The target was a peptidase A2 domain-containing protein from the TACK group.

Target sequence: MGVFRVRATIWNVQEPSKRTDVDLLVDTGSTYTVIPQSVLEKLGVVSIRTVRLRLADNRVIERPLGEVGIEIEGFRATATPAVFGEDDVYLLGSVTMEQLGLAPDPVEKRLKPVEALLMNSSSNLQRHRNMNGSYTSAKVST

Starting minibinder sequence: SRELRRFLRLAFDAGDEVARAARRGDLRRADRVRRRFARRVANPRLRRAGVRMLRIVFEFERQGLRVVSYSYHGGNLWILAR

This is the structural model for those sequences.
Amino acid sequence: MGVFRVRATIWNVQEPSKRTDVDLLVDTGSTYTVIPQSVLEKLGVVSIRTVRLRLADNRVIERPLGEVGIEIEGFRATATPAVFGEDDVYLLGSVTMEQLGLAPDPVEKRLKPVEALLMNSSSNLQRHRNMNGSYTSAKVST
Amino acid sequence: SRELRRFLRLAFDAGDEVARAARRGDLRRADRVRRRFARRVANPRLRRAGVRMLRIVFEFERQGLRVVSYSYHGGNLWILAR
């Protein structure tokens, strides 16, 4: 269960100047990030498909799904799926956390990088598998 | 630090632009974005790292991978693609 919130900046992928900050409840039980429909519409985000969602009370609902760019504490995903949610529903879902390479730390109540992104690969590409398929990573020392 | 945060914003914004240009095969635009980024970063270590990051983004996209995220931690820029 999500027990803490994180500040995120979200934006319209096609029009990145259309952006806003939101506070998202970290929720590993939610597949998708959920943002109120009014917020996404104000950003000009359009639905790309409809998804079926199983709620905690076992009801199944259908909601529009769009994409936003998202950044949390120096981690950015270029396009993450976002459900057009009810008012005041702000959830950070597992697909977005995986795209960002983050996992919740429930003891310290913050997001932390997953171990695969912490590997020191001085010149080598790394491959790893997750629920969205294989990923390749590269690192650049600053 | 304020310098590091500004650098990351510039680098990640440029990364998104380079990725889009690479998908279209627009080599000139990708080069313009990289040069503009470099002019905006005074710290030479950060500038070199950002330029290297942008070249990696271009190469991933040219090879048919899609860049999905960027991050900074442990003193390193990270690029994730699938």

All structures and binding outcomes described here are predictions drawn from modeled interfaces, not measurements.

The first variant carried I79F, in the binder's second strand, where I79 packed against target A138 and shared a backbone hydrogen bond with it. Predicted binding was greatly reduced. The variant had no reliable modeled placement on the target, but a phenyl ring may have been too bulky to fit beside the paired backbones. The starting sequence remained the working design.

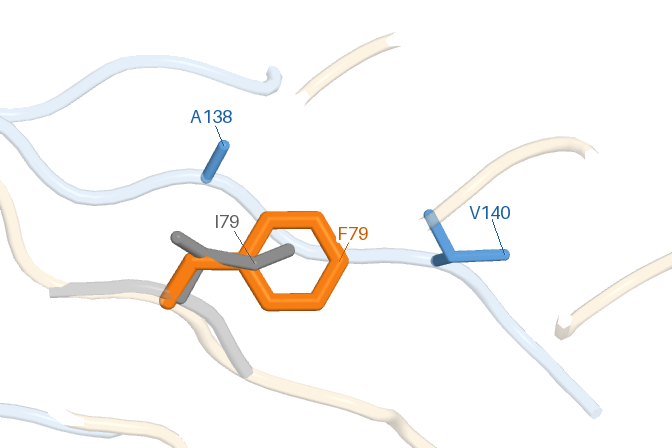
I79F is shown with target A138 and V140, with the old side chain in gray, the new one in orange and target residues in blue. Each close-up shows one of several predicted models, with close polar atoms joined by dashes; the description keeps to bonds found in a majority of the models.

In the first strand, Y72I replaced a tyrosine whose backbone paired with target G74 and whose side chain both touched and hydrogen-bonded to target T142. The change was predicted to be deleterious and was dropped. Although the new contacts were uncertain, isoleucine lacks the reach and hydroxyl of tyrosine, which could explain the loss.

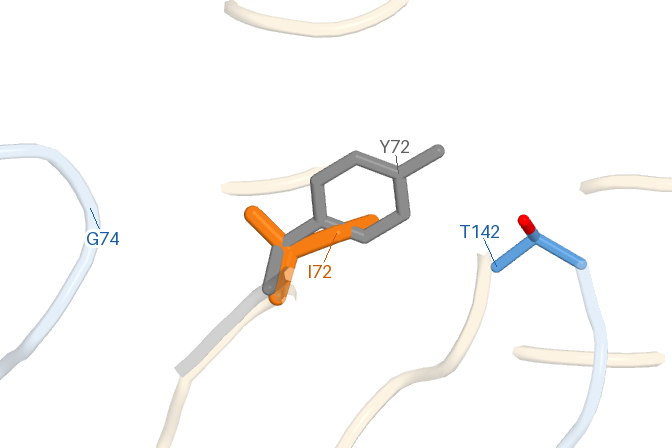
Y72I is shown with target G74 and T142.

S69G/N76D altered both strands. In the first, S69 had hydrogen-bonded to the backbone of target Q99; in the second, N76 had rested against target K139 and hydrogen-bonded to target S141. Together the changes reduced predicted binding, and the pair was set aside. No dependable complex emerged, and this variant alone could not separate their effects.

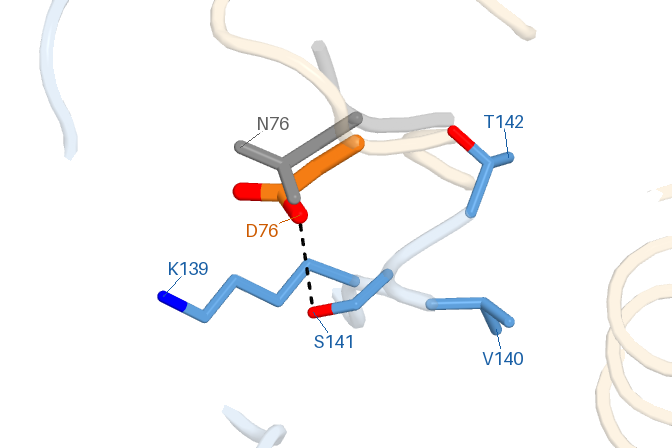
N76D is shown with target K139, V140, S141 and T142.

Y70W enlarged a first-strand residue that lay against target R76 and T78 and paired with the backbone of the former. It was predicted to be strongly deleterious and was not kept. The bound arrangement was unresolved, but the broader indole may have fitted poorly across these two target residues.

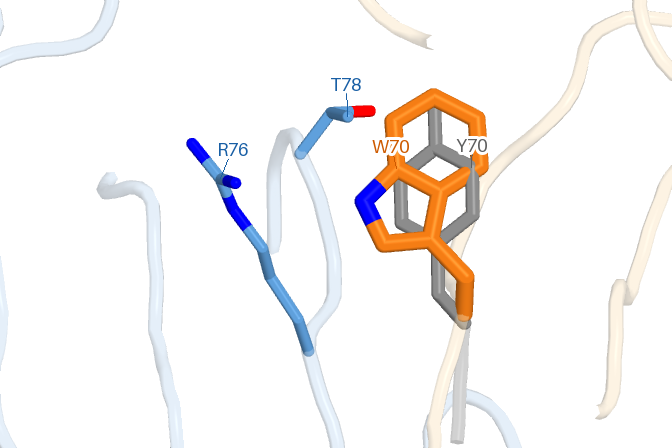
Y70W is shown with target R76 and T78.

The next variant was D16E/S69E. D16, in the first helix, had formed a salt bridge with target R76, while S69 bonded to the backbone of target Q99. Predicted binding was reduced, leaving the working design as it was. The variant could not be placed with confidence. A longer acid might have disturbed the salt bridge at position 16 or crowded the target at position 69, but neither change was tested alone.

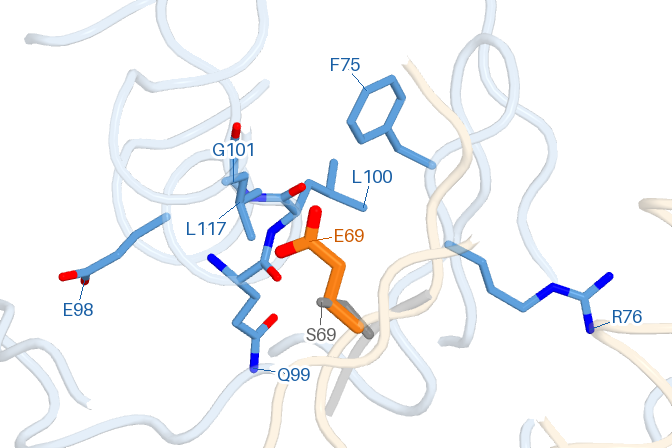
S69E, laid onto the earlier design's pose, is shown with target residues including R76, E98, Q99 and L100.

I79V/A81Y changed two second-strand residues. I79 had packed against target A138 and paired with its backbone, whereas A81 made only a backbone hydrogen bond with target T136. Predicted binding improved, and this variant became the working design. Both backbone bonds survived, and Y81 now lay against target T136 and S137. Packing on target A138 was lost at binder positions 79 and 56, and binder F60 lost contact with target L125 and T136. The added aromatic surface may have outweighed these losses, or the smaller valine may have eased the fit; the gain could be credited only to the pair.

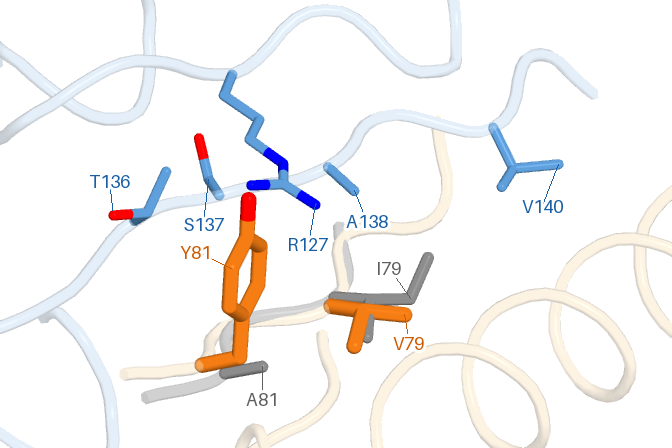
I79V/A81Y is shown with target R127, T136, S137, A138 and V140.

On this background, L65Y/S71L replaced a loop leucine that now had no persistent target contact and a first-strand serine that touched target F75. The combination was predicted to be highly deleterious and was discarded. Either larger side chain might have been hard to accommodate, but without a trustworthy bound structure the cause remained open.

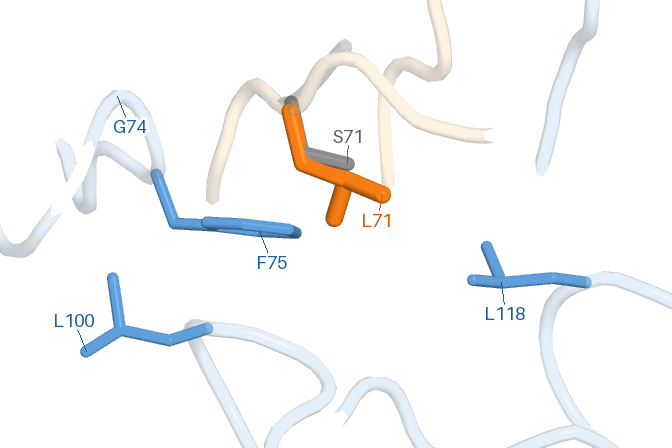
S71L is shown with target G74, F75, L100 and L118.

S71Q changed only the serine beside target F75. This was predicted to be beneficial, and it joined the working design. Q71 kept that contact and added a hydrogen bond to the backbone of target L100. In the first helix, binder R5 gained packing and a salt bridge with target E73, and binder F12 reached target G74. Glutamine probably suited the site because its amide could reach a backbone group too distant for serine.

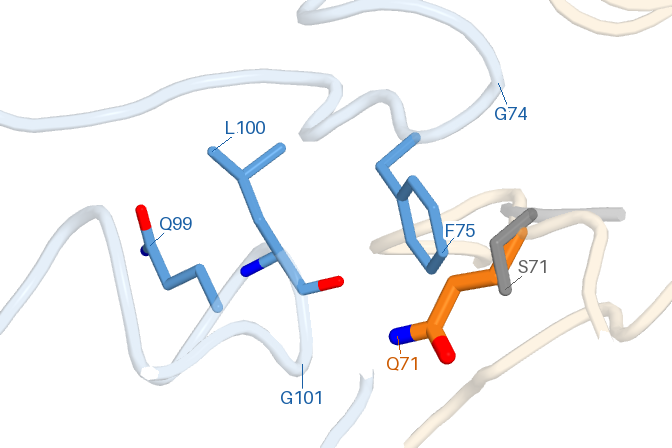
S71Q is shown with target G74, F75, Q99, L100 and G101.

R52A/V68E removed a third-helix arginine that rested on target V140 and put an acid in the first strand, where V68 had paired with the backbone of target T78 and touched target Y135. Predicted binding was sharply reduced, so neither change was retained. The new contacts could not be established. Lost packing at position 52 and a charge in place of a nonpolar contact at position 68 were both plausible causes.

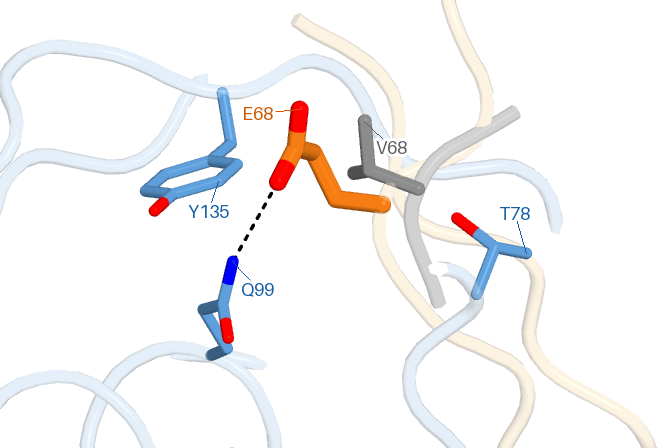
V68E is shown with target T78, Q99 and Y135.

In the second strand, L80R replaced a leucine lying against target S137. The result was a large reduction in predicted binding, and leucine stayed. R80 hydrogen-bonded to the backbones of target E98 and Q99, formed a salt bridge with target E115 and touched target Y135, while binder R5 lost its contacts with target E73. The new polar bonds may not have repaid that loss and the cost of stripping water from arginine.

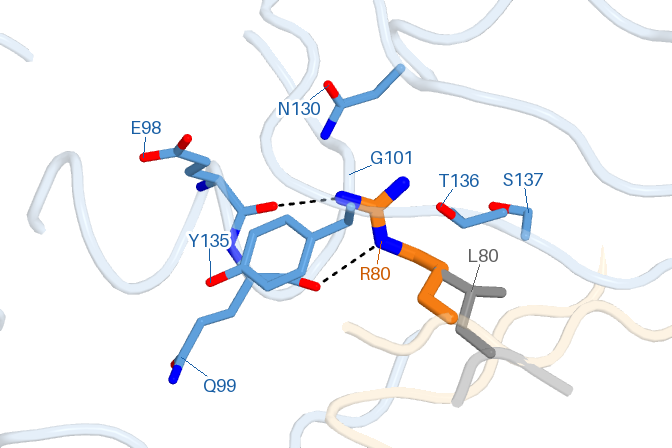
L80R is shown with target residues including E98, Q99, Y135 and S137.

N76D was then tried alone, at the second-strand asparagine that touched target K139 and hydrogen-bonded to target S141. It was predicted to be deleterious and was left out. D76 formed a salt bridge with target K139 but gave up the bond to target S141. Pairing with a flexible lysine was perhaps worth less than the neutral amide's hydrogen bond.

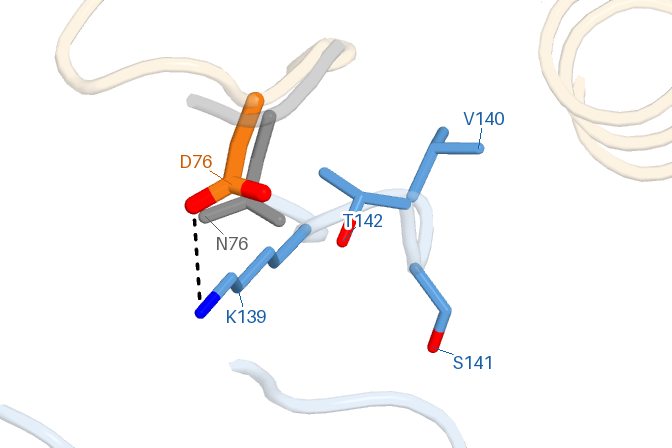
N76D is shown beside target K139, V140, S141 and T142.

V68L lengthened the first-strand valine that touched target Y135 and bonded through its backbone to target T78. Predicted binding was greatly reduced, and valine was retained. No reliable binding geometry was found. Valine branches at its beta carbon and favors strands, so losing that compact shape may have hurt both this variant and the earlier one containing V68E.

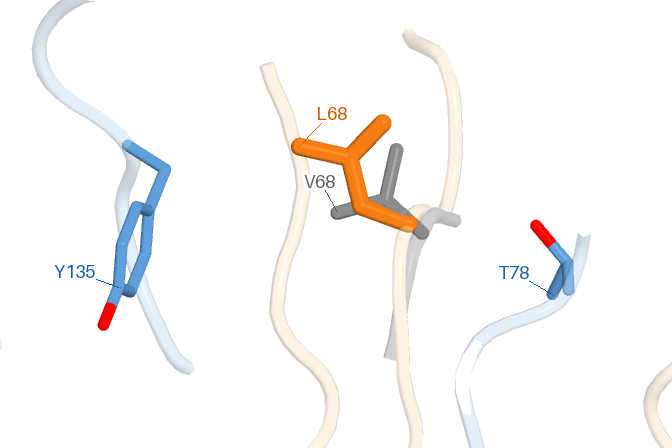
V68L is shown with target T78 and Y135.

F12Y added a hydroxyl to a first-helix residue that packed against target G74 and R76 and hydrogen-bonded to the latter through its backbone. The change was predicted to be strongly deleterious and was not adopted. Y12 preserved those contacts and added a bond to the backbone of target G74, but binder R5 parted from target E73. Accommodating the hydroxyl may have shifted the helix, although the contacts did not readily explain so large an effect.

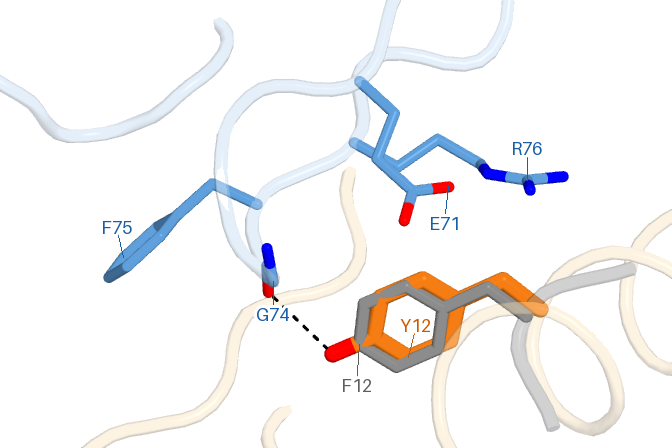
F12Y is shown with target E71, G74, F75 and R76.

In the third helix, F60H replaced a phenylalanine that sat against target A138. Predicted binding was much reduced, so F60 remained. The histidine touched target L125 instead; binder R82 lost contact with target Y135, while binder L77 gained contact with target V140. A smaller, more polar ring was probably a poorer cover for the methyl group of target A138.

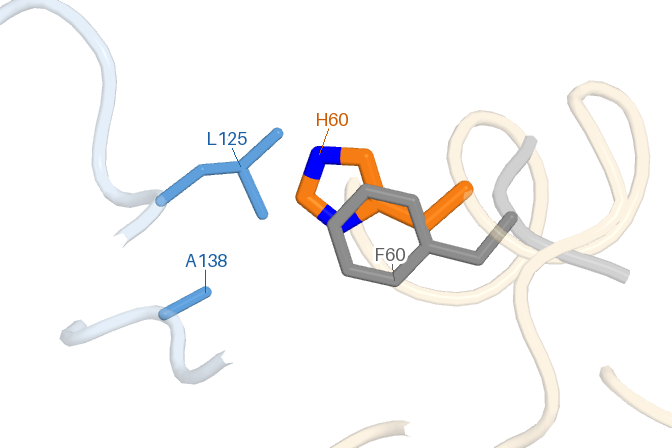
F60H is shown with target L125 and A138.

S69G, on its own, removed the first-strand side chain that now hydrogen-bonded to the backbones of target R76 and Q99. Predicted binding was improved, and the change entered the working design. G69 only grazed target R76, A77 and T78, but binder M53, I56 and L77 all gained contact with target V140. Packing was lost between binder A49, V68 and Y70 and target T142, Y135 and T78, respectively. Removing the side chain may have let the binder settle into better hydrophobic packing around target V140. The result also suggested that N76D had been the liability in S69G/N76D, although that pair was tested on a different background.

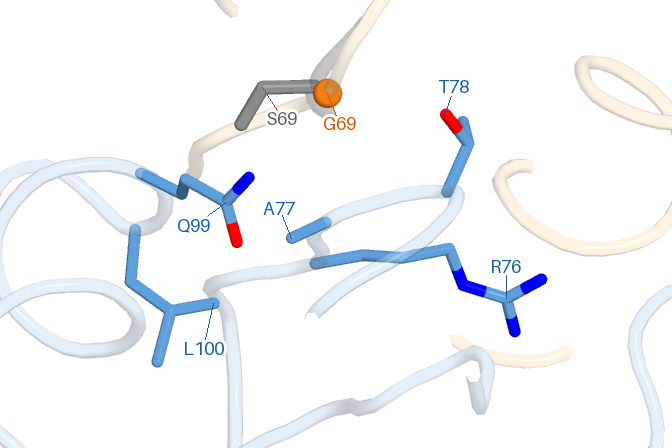
S69G is shown with target R76, A77, T78, Q99 and L100.

L77F enlarged a second-strand leucine that both packed against target V140 and paired with its backbone. The change was predicted to be essentially neutral and was not carried forward. F77 made the same contacts, and binder F12 additionally touched target F75. This position apparently had room for either hydrophobic side chain.

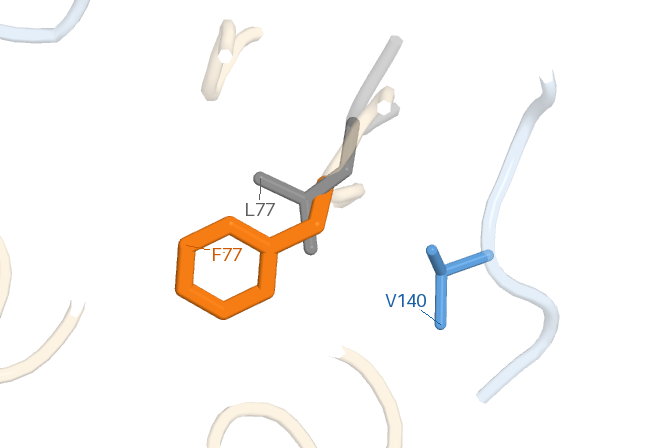
L77F is shown with target V140.

The best design overall carried S69G/S71Q/I79V/A81Y, and its predicted binding was greatly improved over the start, with a confidently modeled interface.

Final minibinder sequence: SRELRRFLRLAFDAGDEVARAARRGDLRRADRVRRRFARRVANPRLRRAGVRMLRIVFEFERQGLRVVGYQYHGGNLWVLYR

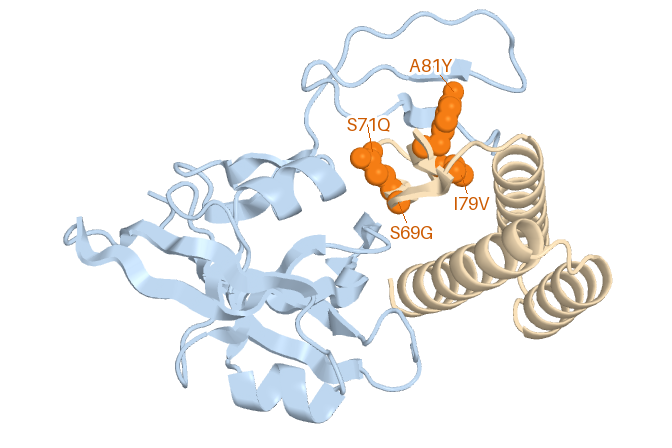
The whole final complex is shown with the target in pale blue, the binder in pale orange and the side chains that differ from the start as orange spheres.

The predictions favored a binder that paired its backbone with two stretches of the target: binder V68, Y70 and Y72 with target T78, R76 and G74, and binder L77, V79 and Y81 with target V140, A138 and T136. Along the first strand, they preferred a compact valine at 68, glycine at 69, tyrosines at 70 and 72, and at 71 a glutamine long enough to reach the target backbone. Along the second, they preferred a neutral amide at 76, leucine or phenylalanine at 77, leucine at 80, and valine at 79 together with tyrosine at 81. From the helices, binder M53 and I56 covered target V140, phenylalanines at 12 and 60 supplied nonpolar rings, and binder D13 and D16 formed salt bridges with target R76.

The predictions disfavored bulkier aromatics at binder positions 70 and 79, leucine at 68, isoleucine at 72, more polar rings at 12 and 60, an acid at 76 and arginine at 80. At positions 12, 76 and 80, predicted binding was reduced even though the replacement made a new hydrogen bond or salt bridge.